Variants of a minibinder against isonitrile hydratase

The target is isonitrile hydratase: MRRLGIYVFDGVEVIDFTAPLGVFAVARRLDPELDAFLLGDTLTPVKTTGNMLVIPRYDLDDRPDMDAFLVPGGIGTRAEMHNGRLLAFIRSLPQETLLVSVCTGSWIYGKAGLLDGIAATGRKHGDPSEKIVPIDRLAQIAPSCSIDRHRIVDAGRVITAGGISSGLETGLYLLLRFGYDEEFVDTVAYTMEYDRQWALLKGDRMVVTPSGSGGASR

The starting binder is: FFEFAEKLFQKGVALRNMRNRVAAKLQRAQAANDGRAPAYKARVGELTDEIRAARRTFQQLRRDTASIDDAQFSELLDDLQDLFEATERDMN

A model of the two together, with the target as the first chain:
């Protein structure tokens, strides 16, 4: 069973977490050994940016093993990056567990000390209410990180992606990292009617960088 | 000042999460007529008092640092303000 755990929290961006969840739901039609599930700090309902209430299936203490852990962004990332329980949880994950982010979710990995010495990205375009553009704030949070502006940056264990709609490409890319071949992933993208954007990502909108010292903060 | 503000932020997040977790336990215990409900209610009260004390510490910090011209610090204090406002909504 290959499993993606997606973290949710108060103020999470809807598309950030539903897009990779939706990709895995489609992919599971082709291979039932795939699974994706929602995690919360607790099982209390989470209020999203879209006024949707979501009940996480698991919490940080009682959950399945994961091959990848995904942190989405949203306005709530501002507080969640100071959640010491979450930061400790992330640091405790097995080395073989992929650490994935969408949007401002990379701020949380930066705060956990997991971006030091590697390339990373995040949400690049702010909205008018933001004093600091999100990718610039990532540089402040993680000053030892190499900021890269590709849509997806794969630094080995840590995979960081851009804003909101990048969650779709992130879900598709994770299927490659789970060991599926390109034909399988192309089929999933085609089924989702997302094959053109997936081809653009594979062309030149992502980068794979040499792994840095991924355990330096431990 | 920056390190103190970050420690206060971590404390504020922890207090909010603890209070909300115990408040959920209280609600379930009341619905089940569980004998632990009074203890949960007392704990919610204690955490509410700690949250409001932390908010007063934050307001003093903001006053004491009003002259600091640093965008990163200003953003941290704005985020901390937003945390306490959200936490008050939870408590009301």
């Amino acid at each position: 069973m290959r499993r993606l755990g997606i973290y949710v929290f108060d103020g999470v961006e809807v598309i950030d977490f539903t897009a990779p969840l939706g990709v895995f739901a489609v992919a599971r039609r082709l291979d039932p050994e795939l699974d994706a599930f929602l995690l919360g700090d607790t099982l209390t309902p989470v209020k999203t940016t879209g006024n949707m209430l979501v009940i996480p299936r698991y919490d940080l203490d009682d959950r399945p093993d994961m091959d990848a852990f995904l942190v989405p962004g949203g306005i709530g990332t501002r507080a969640e990056m100071h959640n010491g329980r979450l930061l400790a949880f992330i640091r405790s994950l097995p080395q073989e567990t992929l650490l994935v982010s969408v949007c401002t979710g990379s701020w949380i990995y930066g705060k956990a000390g997991l971006l030091d010495g590697i390339a990373a990205t995040g949400r690049k375009h702010g909205d008018p209410s933001e004093k600091i553009v999100p990718i610039d704030r990532l540089a402040q949070i993680a000053p030892s990180c190499s900021i890269d502006r590709h849509r997806i940056v794969d630094a080995g264990r840590v995979i960081t992606a851009g804003g909101i709609s990048s969650g779709l490409e992130t879900g598709l890319y994770l299927l490659l990292r789970f060991g599926y071949d390109e034909e399988f992933v192309d089929t999933v993208a085609y089924t989702m009617e997302y094959d053109r954007q997936w081809a653009l990502l594979k062309g030149d909108r992502m980068v794979v960088t040499p792994s840095g010292s991924g355990g330096a903060s431990r | 000042f920056f390190e103190f503000a970050e420690k206060l932020f971590q404390k504020g997040v922890a207090l909010r999460n603890m209070r909300n977790r115990v408040a959920a336990k209280l609600q379930r215990a009341q619905a089940a007529n569980d004998g632990r409900a009074p203890a949960y209610k007392a704990r919610v009260g204690e955490l509410t008092d700690e949250i409001r004390a932390a908010r007063r510490t934050f307001q003093q910090l903001r006053r004491d640092t009003a002259s600091i011209d640093d965008a990163q610090f200003s953003e941290l204090l704005d985020d901390l303000q937003d945390l306490f406002e959200a936490t008050e909504r939870d408590m009301n």

All structures and outcomes come from computational prediction, and none has been checked by experiment.

Design 1 combines F9->N and E75->R. The binder's F9, in helix 1, rests against target A79 and H82, and its E75, in helix 3, against target I132 and R137. The design is predicted to bind far more weakly and has no reliable pose. Lost aromatic packing or repulsion from target R137 could be responsible.

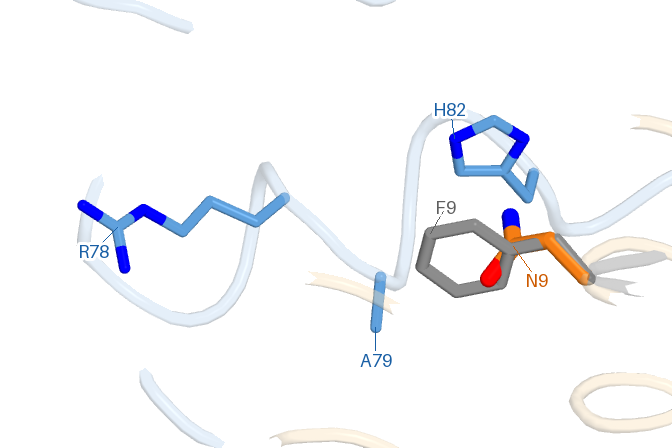
F9->N overlaid on the earlier pose, with the old side chain gray, the new one orange and target R78, A79 and H82 blue. Here and below, any dashes link polar atoms that lie close in one sampled model; the description keeps to bonds found in a majority of the models.

Design 2 returns to the start and alters the same contacts with F9->N and E75->P. Predicted binding is much weaker, with no dependable placement. Proline may distort helix 3, although the shared F9->N could account for both results.

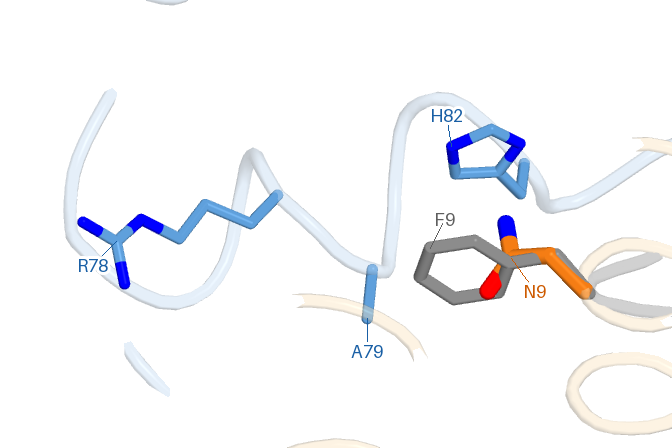
F9->N laid onto the earlier pose beside target R78, A79 and H82.

Design 3 makes R21->V and D78->R. Binder R21 lies against target T42, near the like-charged R85, while binder D78 forms a salt bridge with target K131. The pair is predicted to be very harmful, leaving the pose uncertain. A positive charge facing K131 may outweigh any relief near R85.

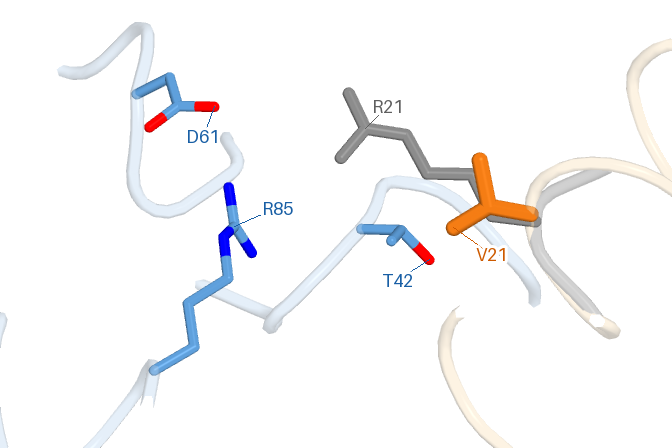
R21->V on the earlier pose, with target T42, D61 and R85.

Design 4 makes A71->H and D78->W in helix 3, where A71 grazes target I132 and D78 pairs with target K131. It is predicted to bind far more weakly than the start. No convincing complex forms, perhaps because of the added bulk or the lost charge pair.

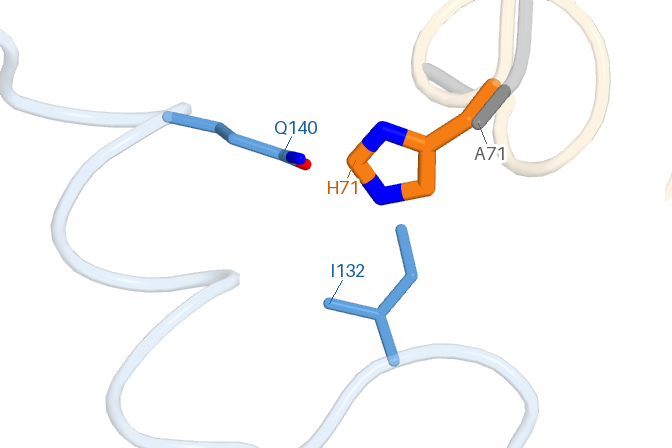
A71->H on the earlier pose, with target I132 and Q140.

Design 5 makes A24->L at a helix 1 position with no consistent target contact. It is predicted to bind far more tightly and becomes the best design so far. L24 sits against target L43, probably covering a hydrophobic surface that alanine cannot reach. Binder N20 also gains packing and a backbone hydrogen bond with target T44, and binder R16 shifts its salt bridge from target D10 to E80.

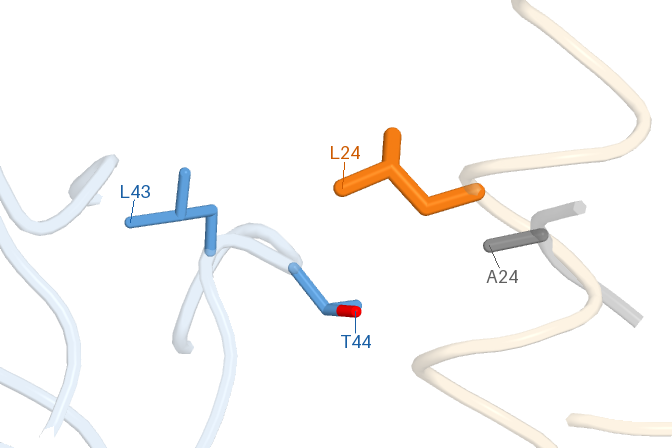
A24->L with target L43 and T44.

Design 6 adds N17->S and A71->L to design 5. Binder N17 lies against target D41 and hydrogen bonds to it, while binder A71 now has no regular partner. The edits are predicted to be very harmful, and the placement is unresolved. Serine may be too short to reach D41, though the leucine could also contribute.

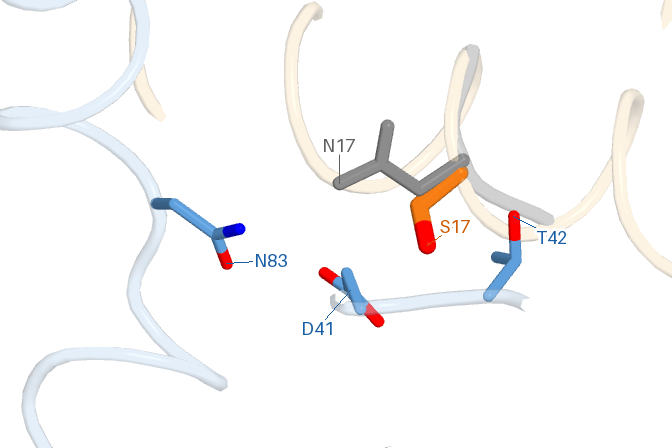
N17->S on the earlier pose, with target D41, T42 and N83.

Design 7 makes V13->Q in helix 1, where the valine nestles among target A79, H82 and N83. Modelled binding is far weaker than for design 5, with no trustworthy pose. A longer, polar side chain probably fits poorly in this close-packed spot.

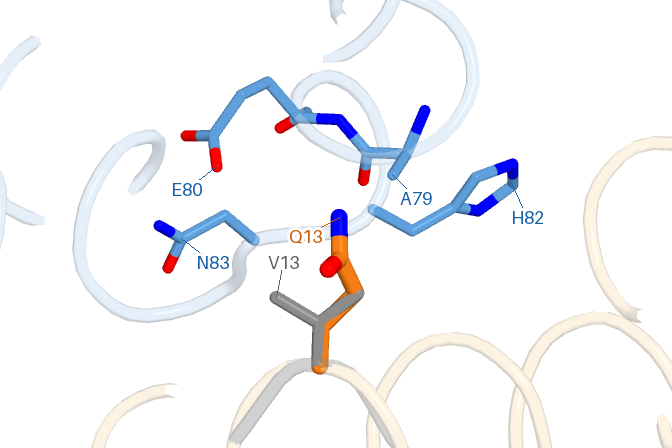
V13->Q on the earlier pose, with target A79, E80, H82 and N83.

Design 8 makes E6->W, replacing a helix 1 glutamate that forms a salt bridge with target K111. It is predicted to bind much more weakly, and its orientation is unclear. Tryptophan cannot pair with the lysine's charge as glutamate does, and its size may also interfere.

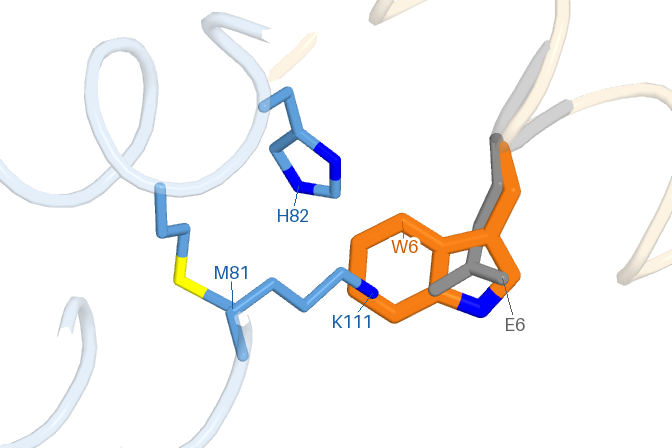
E6->W on the earlier pose, with target M81, H82 and K111.

Design 9 makes Q10->M at a helix 1 residue that only brushes target H82. The edit is predicted to be very harmful and yields no reliable complex. So slight a contact does not explain so large a loss.

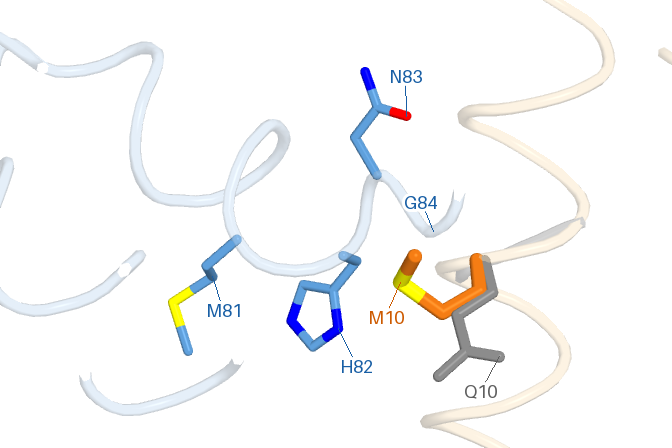
Q10->M on the earlier pose, with target M81, H82, N83 and G84.

Design 10 makes N20->K at the helix 1 residue that has packing and a backbone hydrogen bond with target T44. It is predicted to bind more tightly than design 5, and K20 is carried forward with L24. The lysine forms a salt bridge with target D10, which is apparently worth more than the T44 contacts.

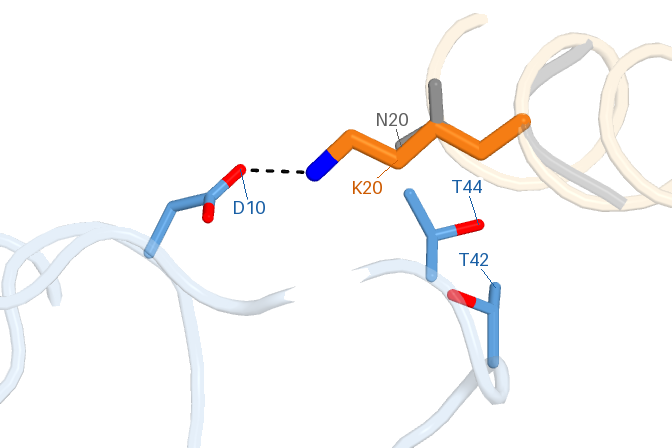
N20->K with target D10, T42 and T44.

Design 11 adds N17->E and E46->T to design 10. Binder N17 still hydrogen bonds to target D41, whereas E46, in binder helix 2, has no lasting target contact. Predicted binding is far weaker, with no settled pose. Repulsion between E17 and target D41 is the likelier cause, although the edits are not separated.

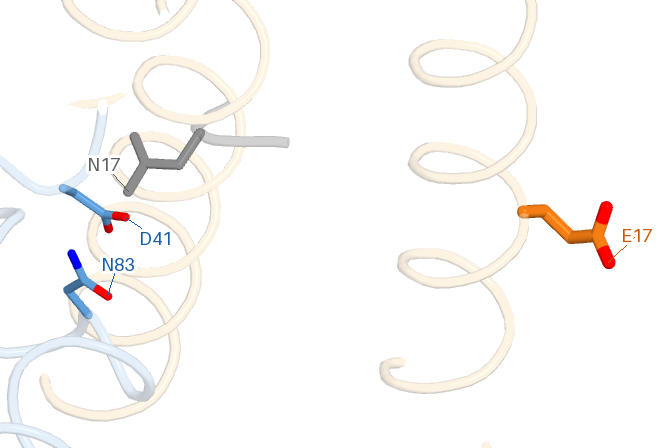
N17->E on the earlier pose, with target D41 and N83.

Design 12 makes M18->E in helix 1 and L83->F in helix 3. M18 has no persistent target contact, and L83 just skims target A79. The pair is predicted to be helpful, making this the best design so far. E18 stays off the interface and F83 still only skims A79, but binder D90 gains a salt bridge with target K47. The benefit may be indirect and cannot be assigned to either edit.

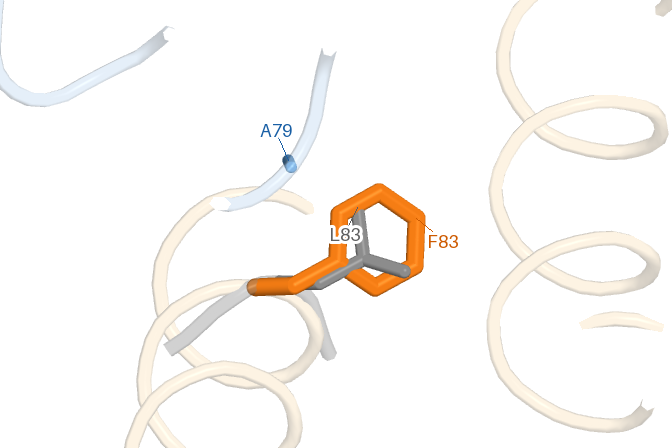
L83->F with target A79.

Design 13 adds A86->D to design 12, at a helix 3 position without a stable target contact. The edit is predicted to be harmless but brings no gain and is not kept. The aspartate also finds no partner, which probably explains the tolerance.

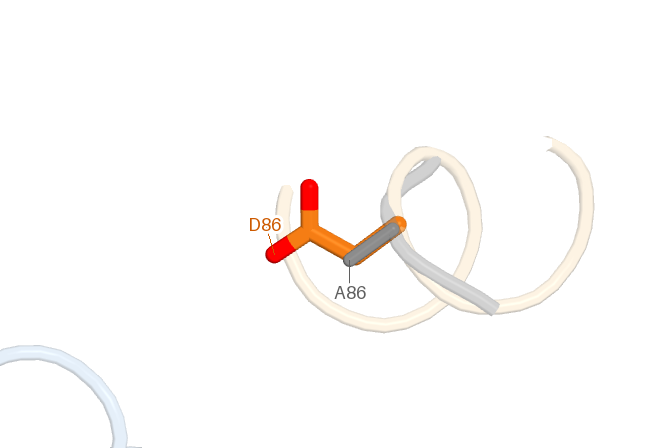
A86->D, with no target residue near enough to draw.

Design 14 makes Q10->E at a binder residue that now leans on target H82. Predicted binding is about unchanged, so design 12 is retained. E10 lies against target G84 instead. Set beside the methionine in design 9, this suggests that the position accepts polar side chains shaped like glutamine.

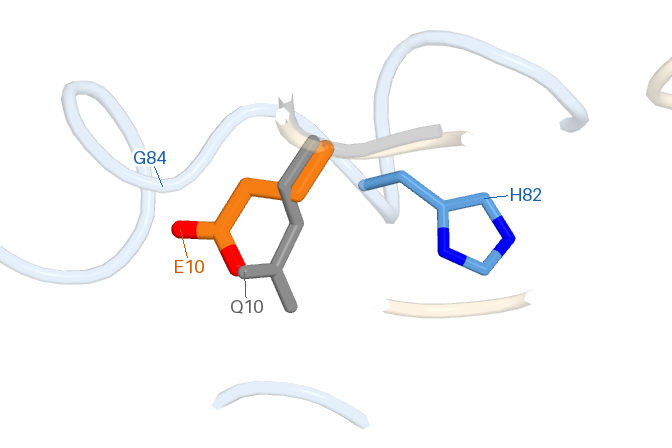
Q10->E with target H82 and G84.

Design 15 combines E6->W and R21->T. Binder E6 pairs with target K111, and binder R21 now forms a salt bridge with target D41 while lying against T42, near R85. The design is predicted to bind far more weakly. It adopts a different pose, with W6 hydrogen bonded to the backbone of target A79 and touching H82 and N83, and T21 against target N51. These contacts seem a poor exchange for the salt bridges.

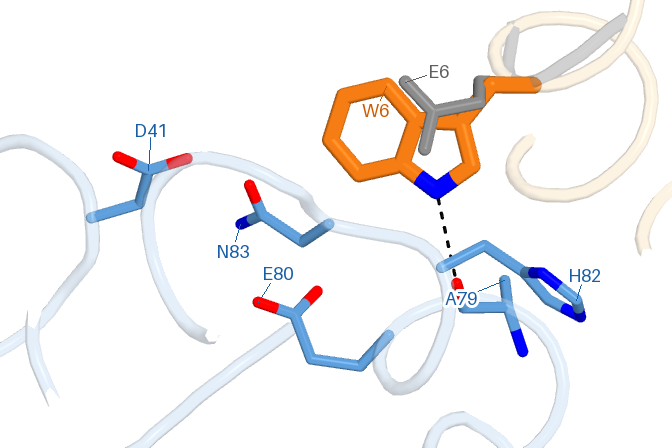
E6->W, with the old binder laid onto the new pose, beside target D41, A79, E80, H82 and N83.

Design 16 makes F9->I, replacing the binder ring that spans target A79 and H82. It is predicted to bind more weakly than design 12. I9 keeps H82 but loses A79, suggesting that the ring's reach matters. New helix 3 contacts do not make up the difference: S74 hydrogen bonds to target K131, E75 pairs with target R78, and F83 settles against target A79.

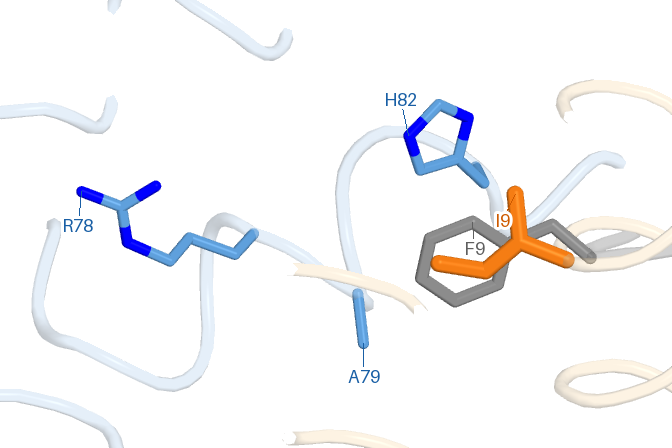
F9->I with target R78, A79 and H82.

The best design overall is design 12, which carries A24->L, N20->K, M18->E and L83->F. Its modelled interface is confident, and it is predicted to bind far more tightly than the start.

Its sequence is: FFEFAEKLFQKGVALRNERKRVALKLQRAQAANDGRAPAYKARVGELTDEIRAARRTFQQLRRDTASIDDAQFSELLDDLQDFFEATERDMN

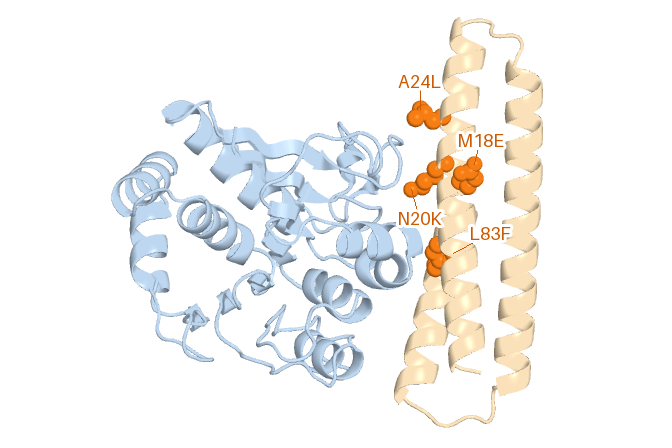
The final complex, with the target pale blue, the binder pale orange and side chains that differ from the start as orange spheres.

The predictions favor a binder whose helix 1 combines hydrophobic packing with matched polar contacts. The packing comes from an aromatic ring at position 9 against target A79 and H82, a compact valine at 13 against target N83, and a leucine at 24 against target L43. The preferred polar residues are an acid at 6 for target K111, glutamine or glutamate at 10, and lysine at 20 for target D10. Asparagine at 17 and arginine at 21, both facing target D41, also appear worth keeping, though they change only in paired edits.

Helix 3 supplies Q72 against target Q140, E75 against target I132, D79 against target R78 and R137, and D90 against target K47. Acidic side chains seem to suit this largely basic surface, although no single edit tests that. The predictions disfavor a smaller residue at binder position 9, tryptophan at 6, methionine at 10 and a longer polar residue at 13. With less certainty, they also argue against an acid at 17, proline at 75, bulk at 71 or 78, and positive charge at 75 or 78.